# Mutational analysis of a nanobody interface

The target was bacterial 6-carboxy-5,6,7,8-tetrahydropterin synthase.

Target sequence: MYILKLKTGFSAAHQLTNAYDEKCNASIHGHNWKVLVEIKTEKLINNMVIDFKKIKEIIDELDHKNLNEVLDFEPTAELIAKYIYDKLVDFLLKNKKIEIIVTVWEADNASITYFE

Starting nanobody, numbered sequentially: QVQLVESGGGSVQAGGSLRLSCAASGNTSSIHAMGWFRQAPGKEREGVAALTKSTGSTYYADSVKGRFTVSLDNAKNTVYLQMNSLKPEDTALYYCAARNKISLYPLYDPEKYNYWGQGTQVTVSA

Folding the sequences together gives this model.
């Protein structure tokens, strides 16, 4: 049994829209988003759990972006984690006994973890 | 803006093959996914085959798996649909579509595509 743990991240801006934010206008602001990808499997492909380059390709779609301009969903840590998870599942679909866990930090003190 | 132009439609006998092409122009660097949809008379538009540009992930409708292949030539910004072992039920107007957003929504959902071609007719006779 192998568990890959890859810490990575991207720099991106976002603005969470709330039509009735009474306290202030929501403003665009940038974060250094942190991501932990965990993949648990019994089987290796080419002596690896996954080529790290593939994970980086997914992350690079988000890097140096205004997330509101490039995503068709609200750019919350929750939905970003789900997106990364869904892309990894899609790539790894042929390996039936894989467990994938994606954790996203918008700020250093809190994270959202998505798994199925 | 992105413009999509389909070509390659026509009439064939059942068991035959066709290759559809869809050339994209304009702001093609903004495209994240491309695909093919079809609509037969009186039916809802349905996803046939699609792929993402970044990861190369693909979708195929169950009715076309093993017979159709979607591919992308990045240098020409052209998506292709190779259609083999055609059946009369494949008769439809085929549309090329492109998505300029990274999406949580399935590649087969036509409501999540921003750009559409005018369509090319495929007719398969028994």
């Amino acid at each position: 049994m192998y568990i890959l743990k890859l810490k990575t991240g991207f720099s991106a801006a976002h603005q969470l829209t709330n039509a009735y934010d009474e306290k202030c206008n929501a403003s665009i602001h940038g974060h250094n988003w942190k991501v932990l990808v965990e993949i648990k499997t019994e089987k290796l492909i080419n002596n690896m759990v996954i080529d790290f380059k593939k994970i980086k390709e997914i992350i690079d779609e988000l890097d140096h972006k205004n997330l509101n301009e490039v995503l068709d969903f609200e750019p919350t840590a929750e939905l970003i984690a789900k997106y990364i998870y869904d892309k990894l599942v899609d790539f790894l679909l042929k390996n039936k006994k894989i467990e994938i866990i994606v954790t996203v930090w918008e700020a250093d003190n809190a994270s959202i973890t998505y798994f199925e | 803006q992105v413009q999509l132009v389909e070509s390659g439609g026509g009439s064939v006998q059942a068991g035959g093959s066709l290759r559809l092409s869809c050339a994209a122009s304009g702001n093609t660097s903004s495209i994240h996914a491309m695909g093919w949809f079809r609509q037969a008379p009186g039916k809802e538009r349905e996803g046939v085959a699609a792929l993402t540009k970044s990861t190369g992930s693909t979708y195929y409708a169950d009715s076309v798996k093993g017979r159709f292949t979607v591919s992308l030539d990045n240098a020409k910004n052209t998506v292709y649909l190779q259609m083999n072992s055609l059946k009369p039920e494949d008769t439809a107007l085929y549309y090329c579509a492109a998505r300029n957003k990274i999406s949580l929504y399935p590649l087969y959902d036509p409501e999540k595509y921003n750009y559409w071609g005018q369509g090319t007719q495929v007719t398969v006779s028994a």

All structures and binding outcomes were predicted computationally, and none was measured.

## 1. Threonine 55 to leucine

In the starting design, the first template, binder Thr55 in CDR2 hydrogen-bonded to target Lys87 and made a backbone hydrogen bond to Lys54. When leucine was introduced, the prediction was a large improvement in binding, and the variant became the template. The backbone bond shifted to target Glu57, and Leu55 packed against Glu57, Ile58 and Lys87. Leucine probably suited the nonpolar surface formed by the isoleucine and the aliphatic stems of its charged neighbors.

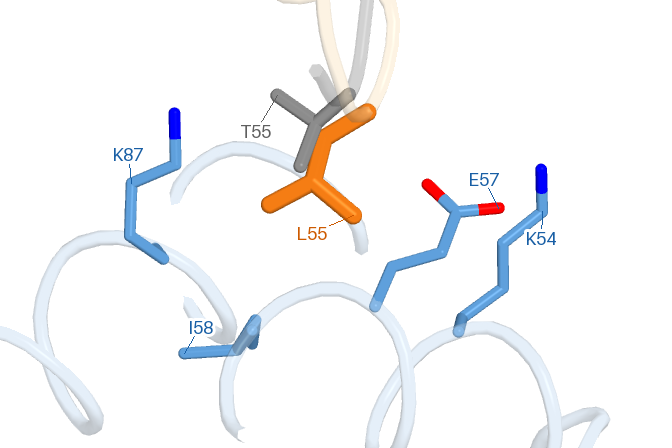
Threonine 55 (gray) to leucine (orange), with target Lys54, Glu57, Ile58 and Lys87 in blue. The close-ups each come from a single predicted structure, whose polar contacts are dashed; the text follows the consensus of the predictions, so the two can differ.

## 2. Lysine 101 to tyrosine

Binder Lys101 in CDR3 hydrogen-bonded to the backbone of target Glu69 and lay against Leu71 and Asp72. Tyrosine greatly weakened predicted affinity, and the template was retained. No reliable pose emerged, but a rigid ring may have been unable to reproduce lysine's flexible reach to the target backbone.

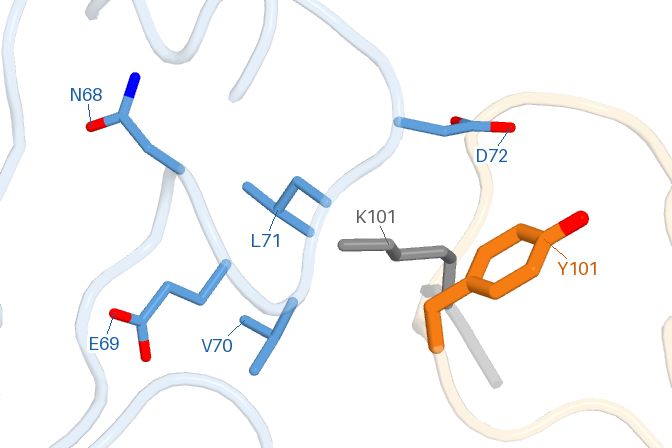
Lysine 101 to tyrosine, beside target Asn68 through Asp72.

## 3. Serine 57 to leucine

Binder Ser57 in CDR2 only grazed target Lys87 and Asp90. Modelled binding improved with leucine, and the mutation joined the template. Leu57 packed against target Asp90 and Phe91, while binder Leu55 gained contact with target Glu61 and lost its backbone bond to Glu57. The larger side chain probably extended the hydrophobic patch by reaching the phenylalanine ring.

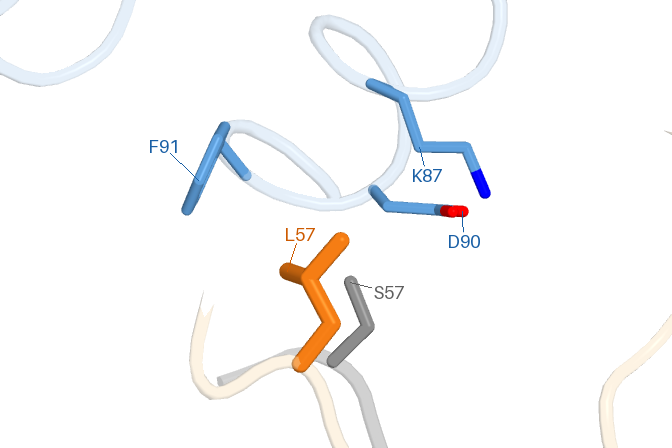
Serine 57 to leucine, with target Lys87, Asp90 and Phe91.

## 4. Leucine 55 to glutamine

Binder Leu55 now sat among target Glu57, Ile58, Glu61, Lys87 and Phe91. Against the template, the glutamine variant was predicted to bind far more weakly and was discarded. Its placement was uncertain. Because glutamine is roughly leucine's size, the loss suggested that this helical surface needed nonpolar character as well as bulk.

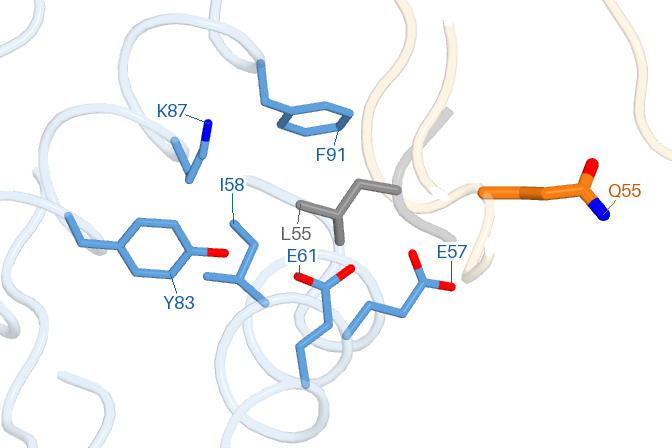
Leucine 55 to glutamine, with target Ile58, Glu61, Lys87 and Phe91.

## 5. Serine 54 to tyrosine, leucine 57 to arginine, isoleucine 102 to tyrosine

Binder Ser54 brushed target Glu61, and binder Leu57 covered target Asp90 and Phe91. In CDR3, Ile102 packed against target Glu61, Leu71 and Tyr83, pairing its backbone with those of Val70 and Asp72. With all three mutations introduced, the computed verdict was severe impairment, and the template stood. No dependable pose was found. Crowding by either tyrosine or loss of the leucine's packing could have been responsible.

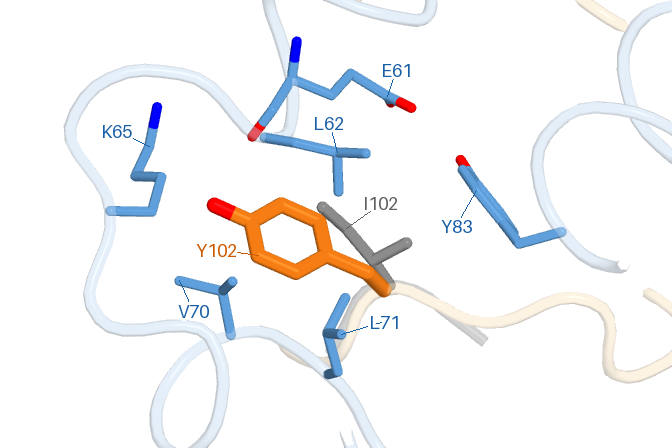
Isoleucine 102 to tyrosine, overlaid on the template's pose, with target Glu61, Leu71 and Tyr83.

## 6. Isoleucine 102 to glutamine

Binder Ile102, lodged between target Glu61, Leu71 and Tyr83, was next mutated alone. Glutamine sharply reduced expected affinity and was not kept. The complex could not be modelled with confidence. Glutamine can form the same backbone hydrogen bonds, so the likely cost was a polar amide in a largely hydrophobic site.

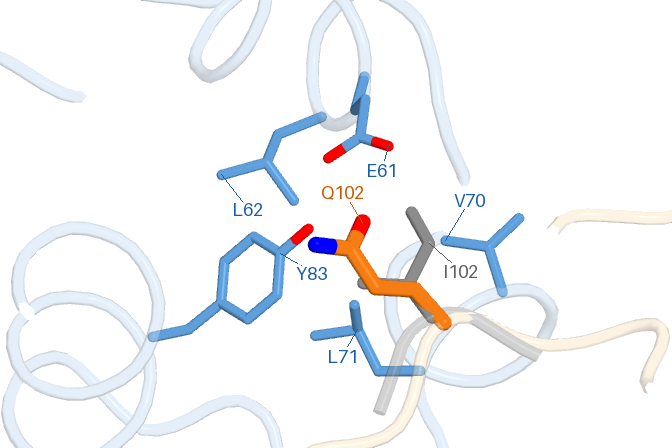
Isoleucine 102 to glutamine, overlaid on the template's pose, with target Leu62, Val70, Leu71 and Tyr83.

## 7. Leucine 104 to aspartate

Binder Leu104 in CDR3 rested against target Phe73, Leu79, Lys82 and Tyr83. Predicted binding worsened greatly with aspartate, leaving the template unchanged. The new contacts could not be assigned. Burying a short carboxylate among aromatic and aliphatic groups probably cost more than the nearby lysine could repay.

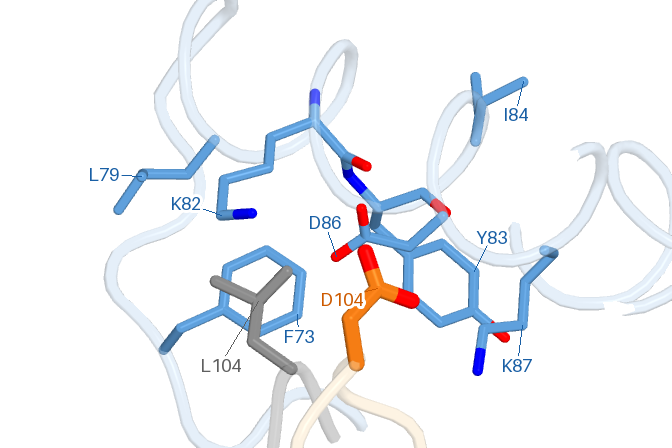
Leucine 104 to aspartate, overlaid on the template's pose, with target Phe73, Leu79, Lys82 and Tyr83.

## 8. Leucine 55 to glycine

This mutation removed the binder side chain that bridged target Ile58 and Phe91. Relative to the template, computed binding was far weaker, and leucine was retained. No clear binding mode emerged. As with glutamine, lost hydrophobic packing was the likely cause, although glycine may also have loosened CDR2.

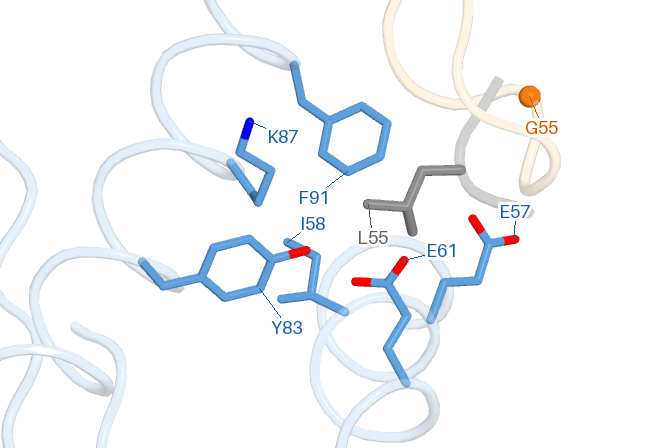
Leucine 55 to glycine, overlaid on the template's pose, with target Ile58, Lys87 and Phe91.

## 9. Threonine 52 to leucine, tyrosine 105 to serine

Binder Thr52 in CDR2 had no persistent target contact, whereas Tyr105 in CDR3 leaned on target Asp72. When both mutations were introduced, the prediction was improved binding, and both entered the template. Leu52 only skimmed target Lys87, and Ser105 held no lasting contact. Elsewhere, binder His32 gained a hydrogen bond to target Glu61, and binder Lys112 a salt bridge with target Asp72. The benefit may thus have come from resettled loops, and could not be assigned to either mutation.

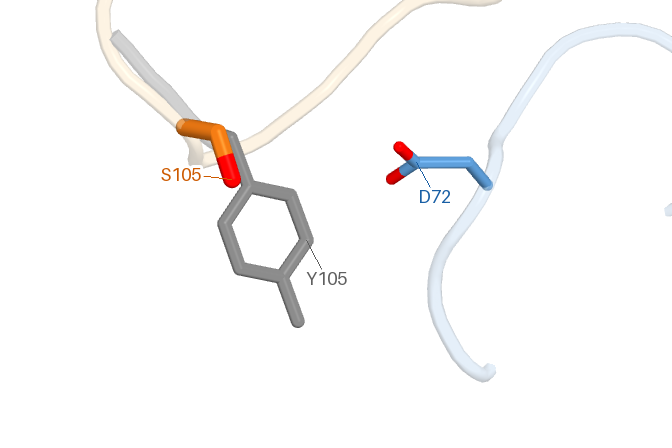
Tyrosine 105 to serine, with target Asp72.

## 10. Leucine 55 to lysine, serine 103 to alanine

Binder Leu55 occupied the patch around target Ile58, and Ser103 in CDR3 hydrogen-bonded to target Asp72. The paired mutations greatly lowered modelled affinity and were dropped. No trustworthy pose resulted. Lysine may have suited the patch poorly despite the flanking glutamates, but loss of the serine hydroxyl could also have contributed.

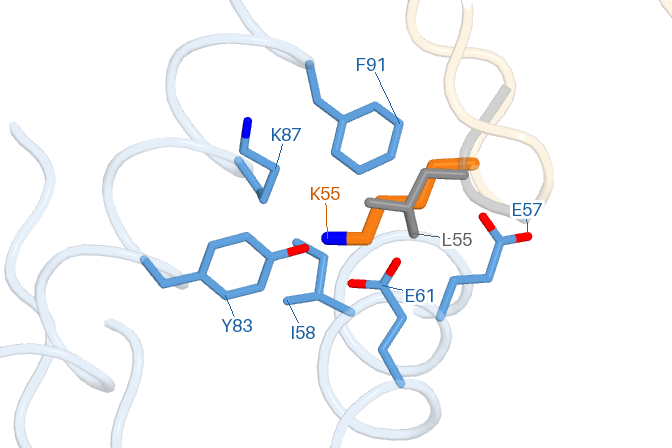
Leucine 55 to lysine, overlaid on the template's pose, with target Glu57, Ile58, Glu61 and Phe91.

## 11. Leucine 55 to glycine, proline 110 to glutamate, lysine 112 to arginine

Binder Leu55 packed on the target helices. In CDR3, Pro110 had no stable target contact, and Lys112 paired with target Asp72. Expected binding fell steeply with the three mutations, and the template was kept. The pose was unresolved. Glycine 55 had already been damaging alone and could have accounted for the loss, leaving the other two effects unknown.

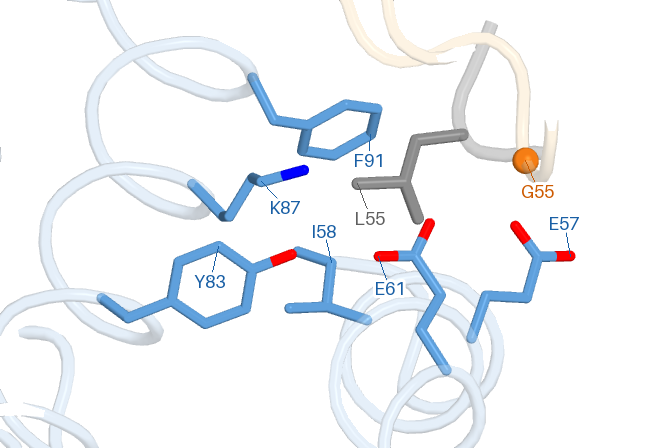
Leucine 55 to glycine, with target Glu57, Ile58, Lys87 and Phe91.

## 12. Leucine 52 to tryptophan, leucine 55 to asparagine, leucine 104 to phenylalanine

In the binder, Leu52 lightly touched target Lys87, Leu55 spanned target Ile58 and Phe91, and Leu104 filled the site by target Phe73 and Tyr83. Compared with the template, this variant was predicted to bind far more weakly and was set aside. It could not be positioned reliably. A penalty for polar asparagine would fit the other results at position 55, although either aromatic replacement might also have clashed.

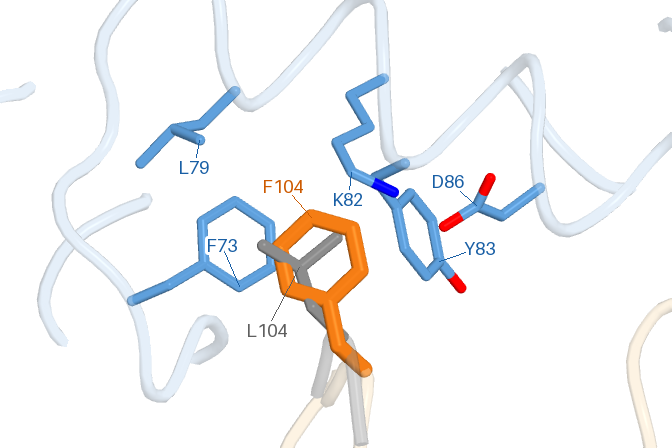
Leucine 104 to phenylalanine, with target Phe73, Leu79, Lys82 and Tyr83.

## 13. Histidine 32 to asparagine, asparagine 100 to leucine, tyrosine 108 to glycine

Binder His32 in CDR1 hydrogen-bonded to target Glu61, while Asn100 and Tyr108 in CDR3 made no consistent target contact. With these mutations introduced, the computed verdict was improvement, and the variant became the template. Asn32 scarcely reached target Glu61, and neither Leu100 nor Gly108 engaged the target steadily.

Binder Tyr59, however, gained hydrogen bonds to target Lys87 and Asp90 and packed against the latter. Binder Ile102 lost its packing on target Val70, as did binder Leu104 on target Leu79 and Lys82. A shift toward the CDR2 side of the interface may have helped, but no single mutation could be credited.

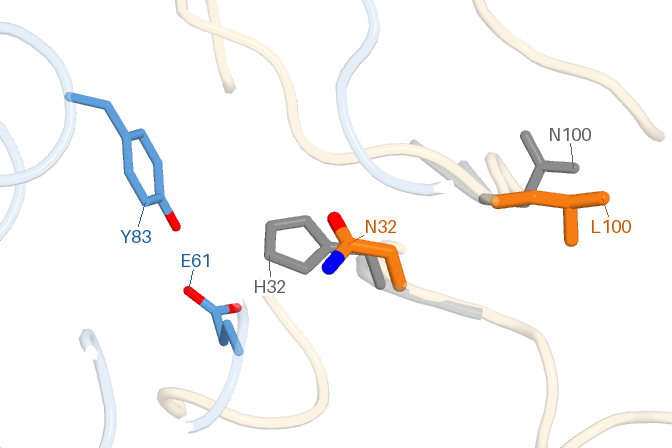
Histidine 32 to asparagine and asparagine 100 to leucine, with target Glu61 and Tyr83.

## 14. Proline 106 to tyrosine

Binder Pro106 in CDR3 made only marginal contact with target Lys87. Tyrosine weakened predicted affinity and was not adopted. Tyr106 found no steady partner, and although binder Leu104 regained target Leu79, binder Tyr59 lost its contacts with target Lys87 and Asp90. Proline's rigidity probably supported a loop shape that let Tyr59 engage.

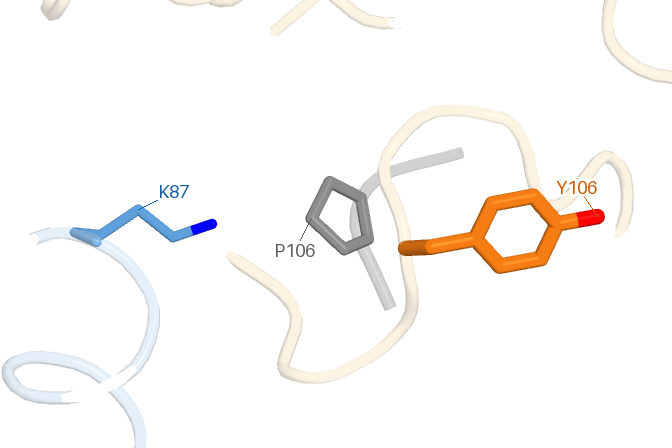
Proline 106 to tyrosine, with target Lys87.

## 15. Isoleucine 102 to glutamate

Binder Ile102 still packed against target Glu61, Leu71 and Tyr83, with backbone bonds to Val70 and Asp72. Modelled binding worsened greatly with glutamate, and the template was retained. Glu102 kept the backbone bonds and Tyr83 packing, and added a hydrogen bond to target Tyr83 and a salt bridge with Lys87, but no longer packed on Glu61 or Leu71.

Binder Ser54 gained a hydrogen bond to target Lys87, and binder Leu104 regained target Lys82. Meanwhile, binder Leu55 lost target Glu61 and Lys87, and binder Tyr59 lost its bond to that lysine. The new interactions apparently did not offset burying a charge and disturbing the packing.

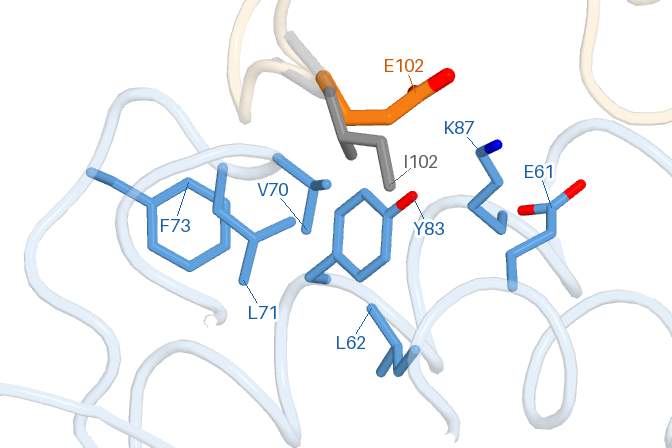
Isoleucine 102 to glutamate, with target Glu61, Leu71, Tyr83 and Lys87.

## Resulting design and target preferences

Variant 13 was the best overall and was predicted to bind far better than the starting nanobody. It carried Asn32, Leu52, Leu55, Leu57, Leu100, Ser105 and Gly108.

Final sequence: QVQLVESGGGSVQAGGSLRLSCAASGNTSSINAMGWFRQAPGKEREGVAALLKSLGLTYYADSVKGRFTVSLDNAKNTVYLQMNSLKPEDTALYYCAARLKISLSPLGDPEKYNYWGQGTQVTVSA

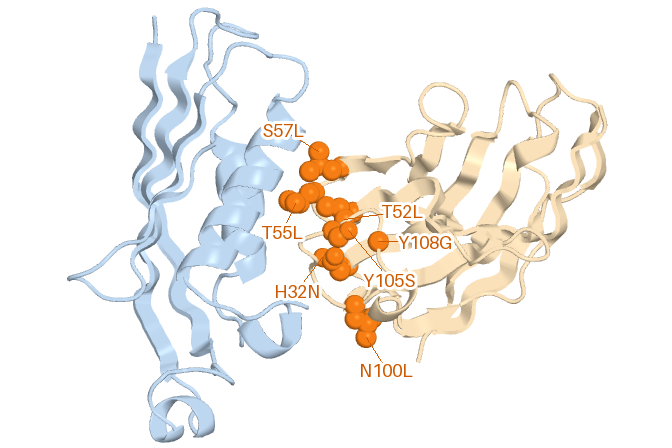
The final complex, with the target pale blue, the binder pale orange and the mutated side chains as orange spheres.

The predictions favored aliphatic binder side chains at two patches. In CDR2, Leu55 and Leu57 covered the area around target Ile58 and Phe91. In CDR3, Ile102 and Leu104 covered target Leu71, Phe73 and Tyr83, with backbone pairing to Val70 and Asp72. Hydrogen-bonding side chains bordered these patches: binder Tyr59 reached target Lys87 and Asp90, binder Ser103 reached target Asp72, and binder Lys101 now reached the backbone of target Asn68.

The predictions also favored keeping lysine at binder position 101 and proline at 106 over tyrosine at either. They disfavored glycine at 55 and the polar or charged replacements tested alone at 55, 102 and 104, even when a new salt bridge formed.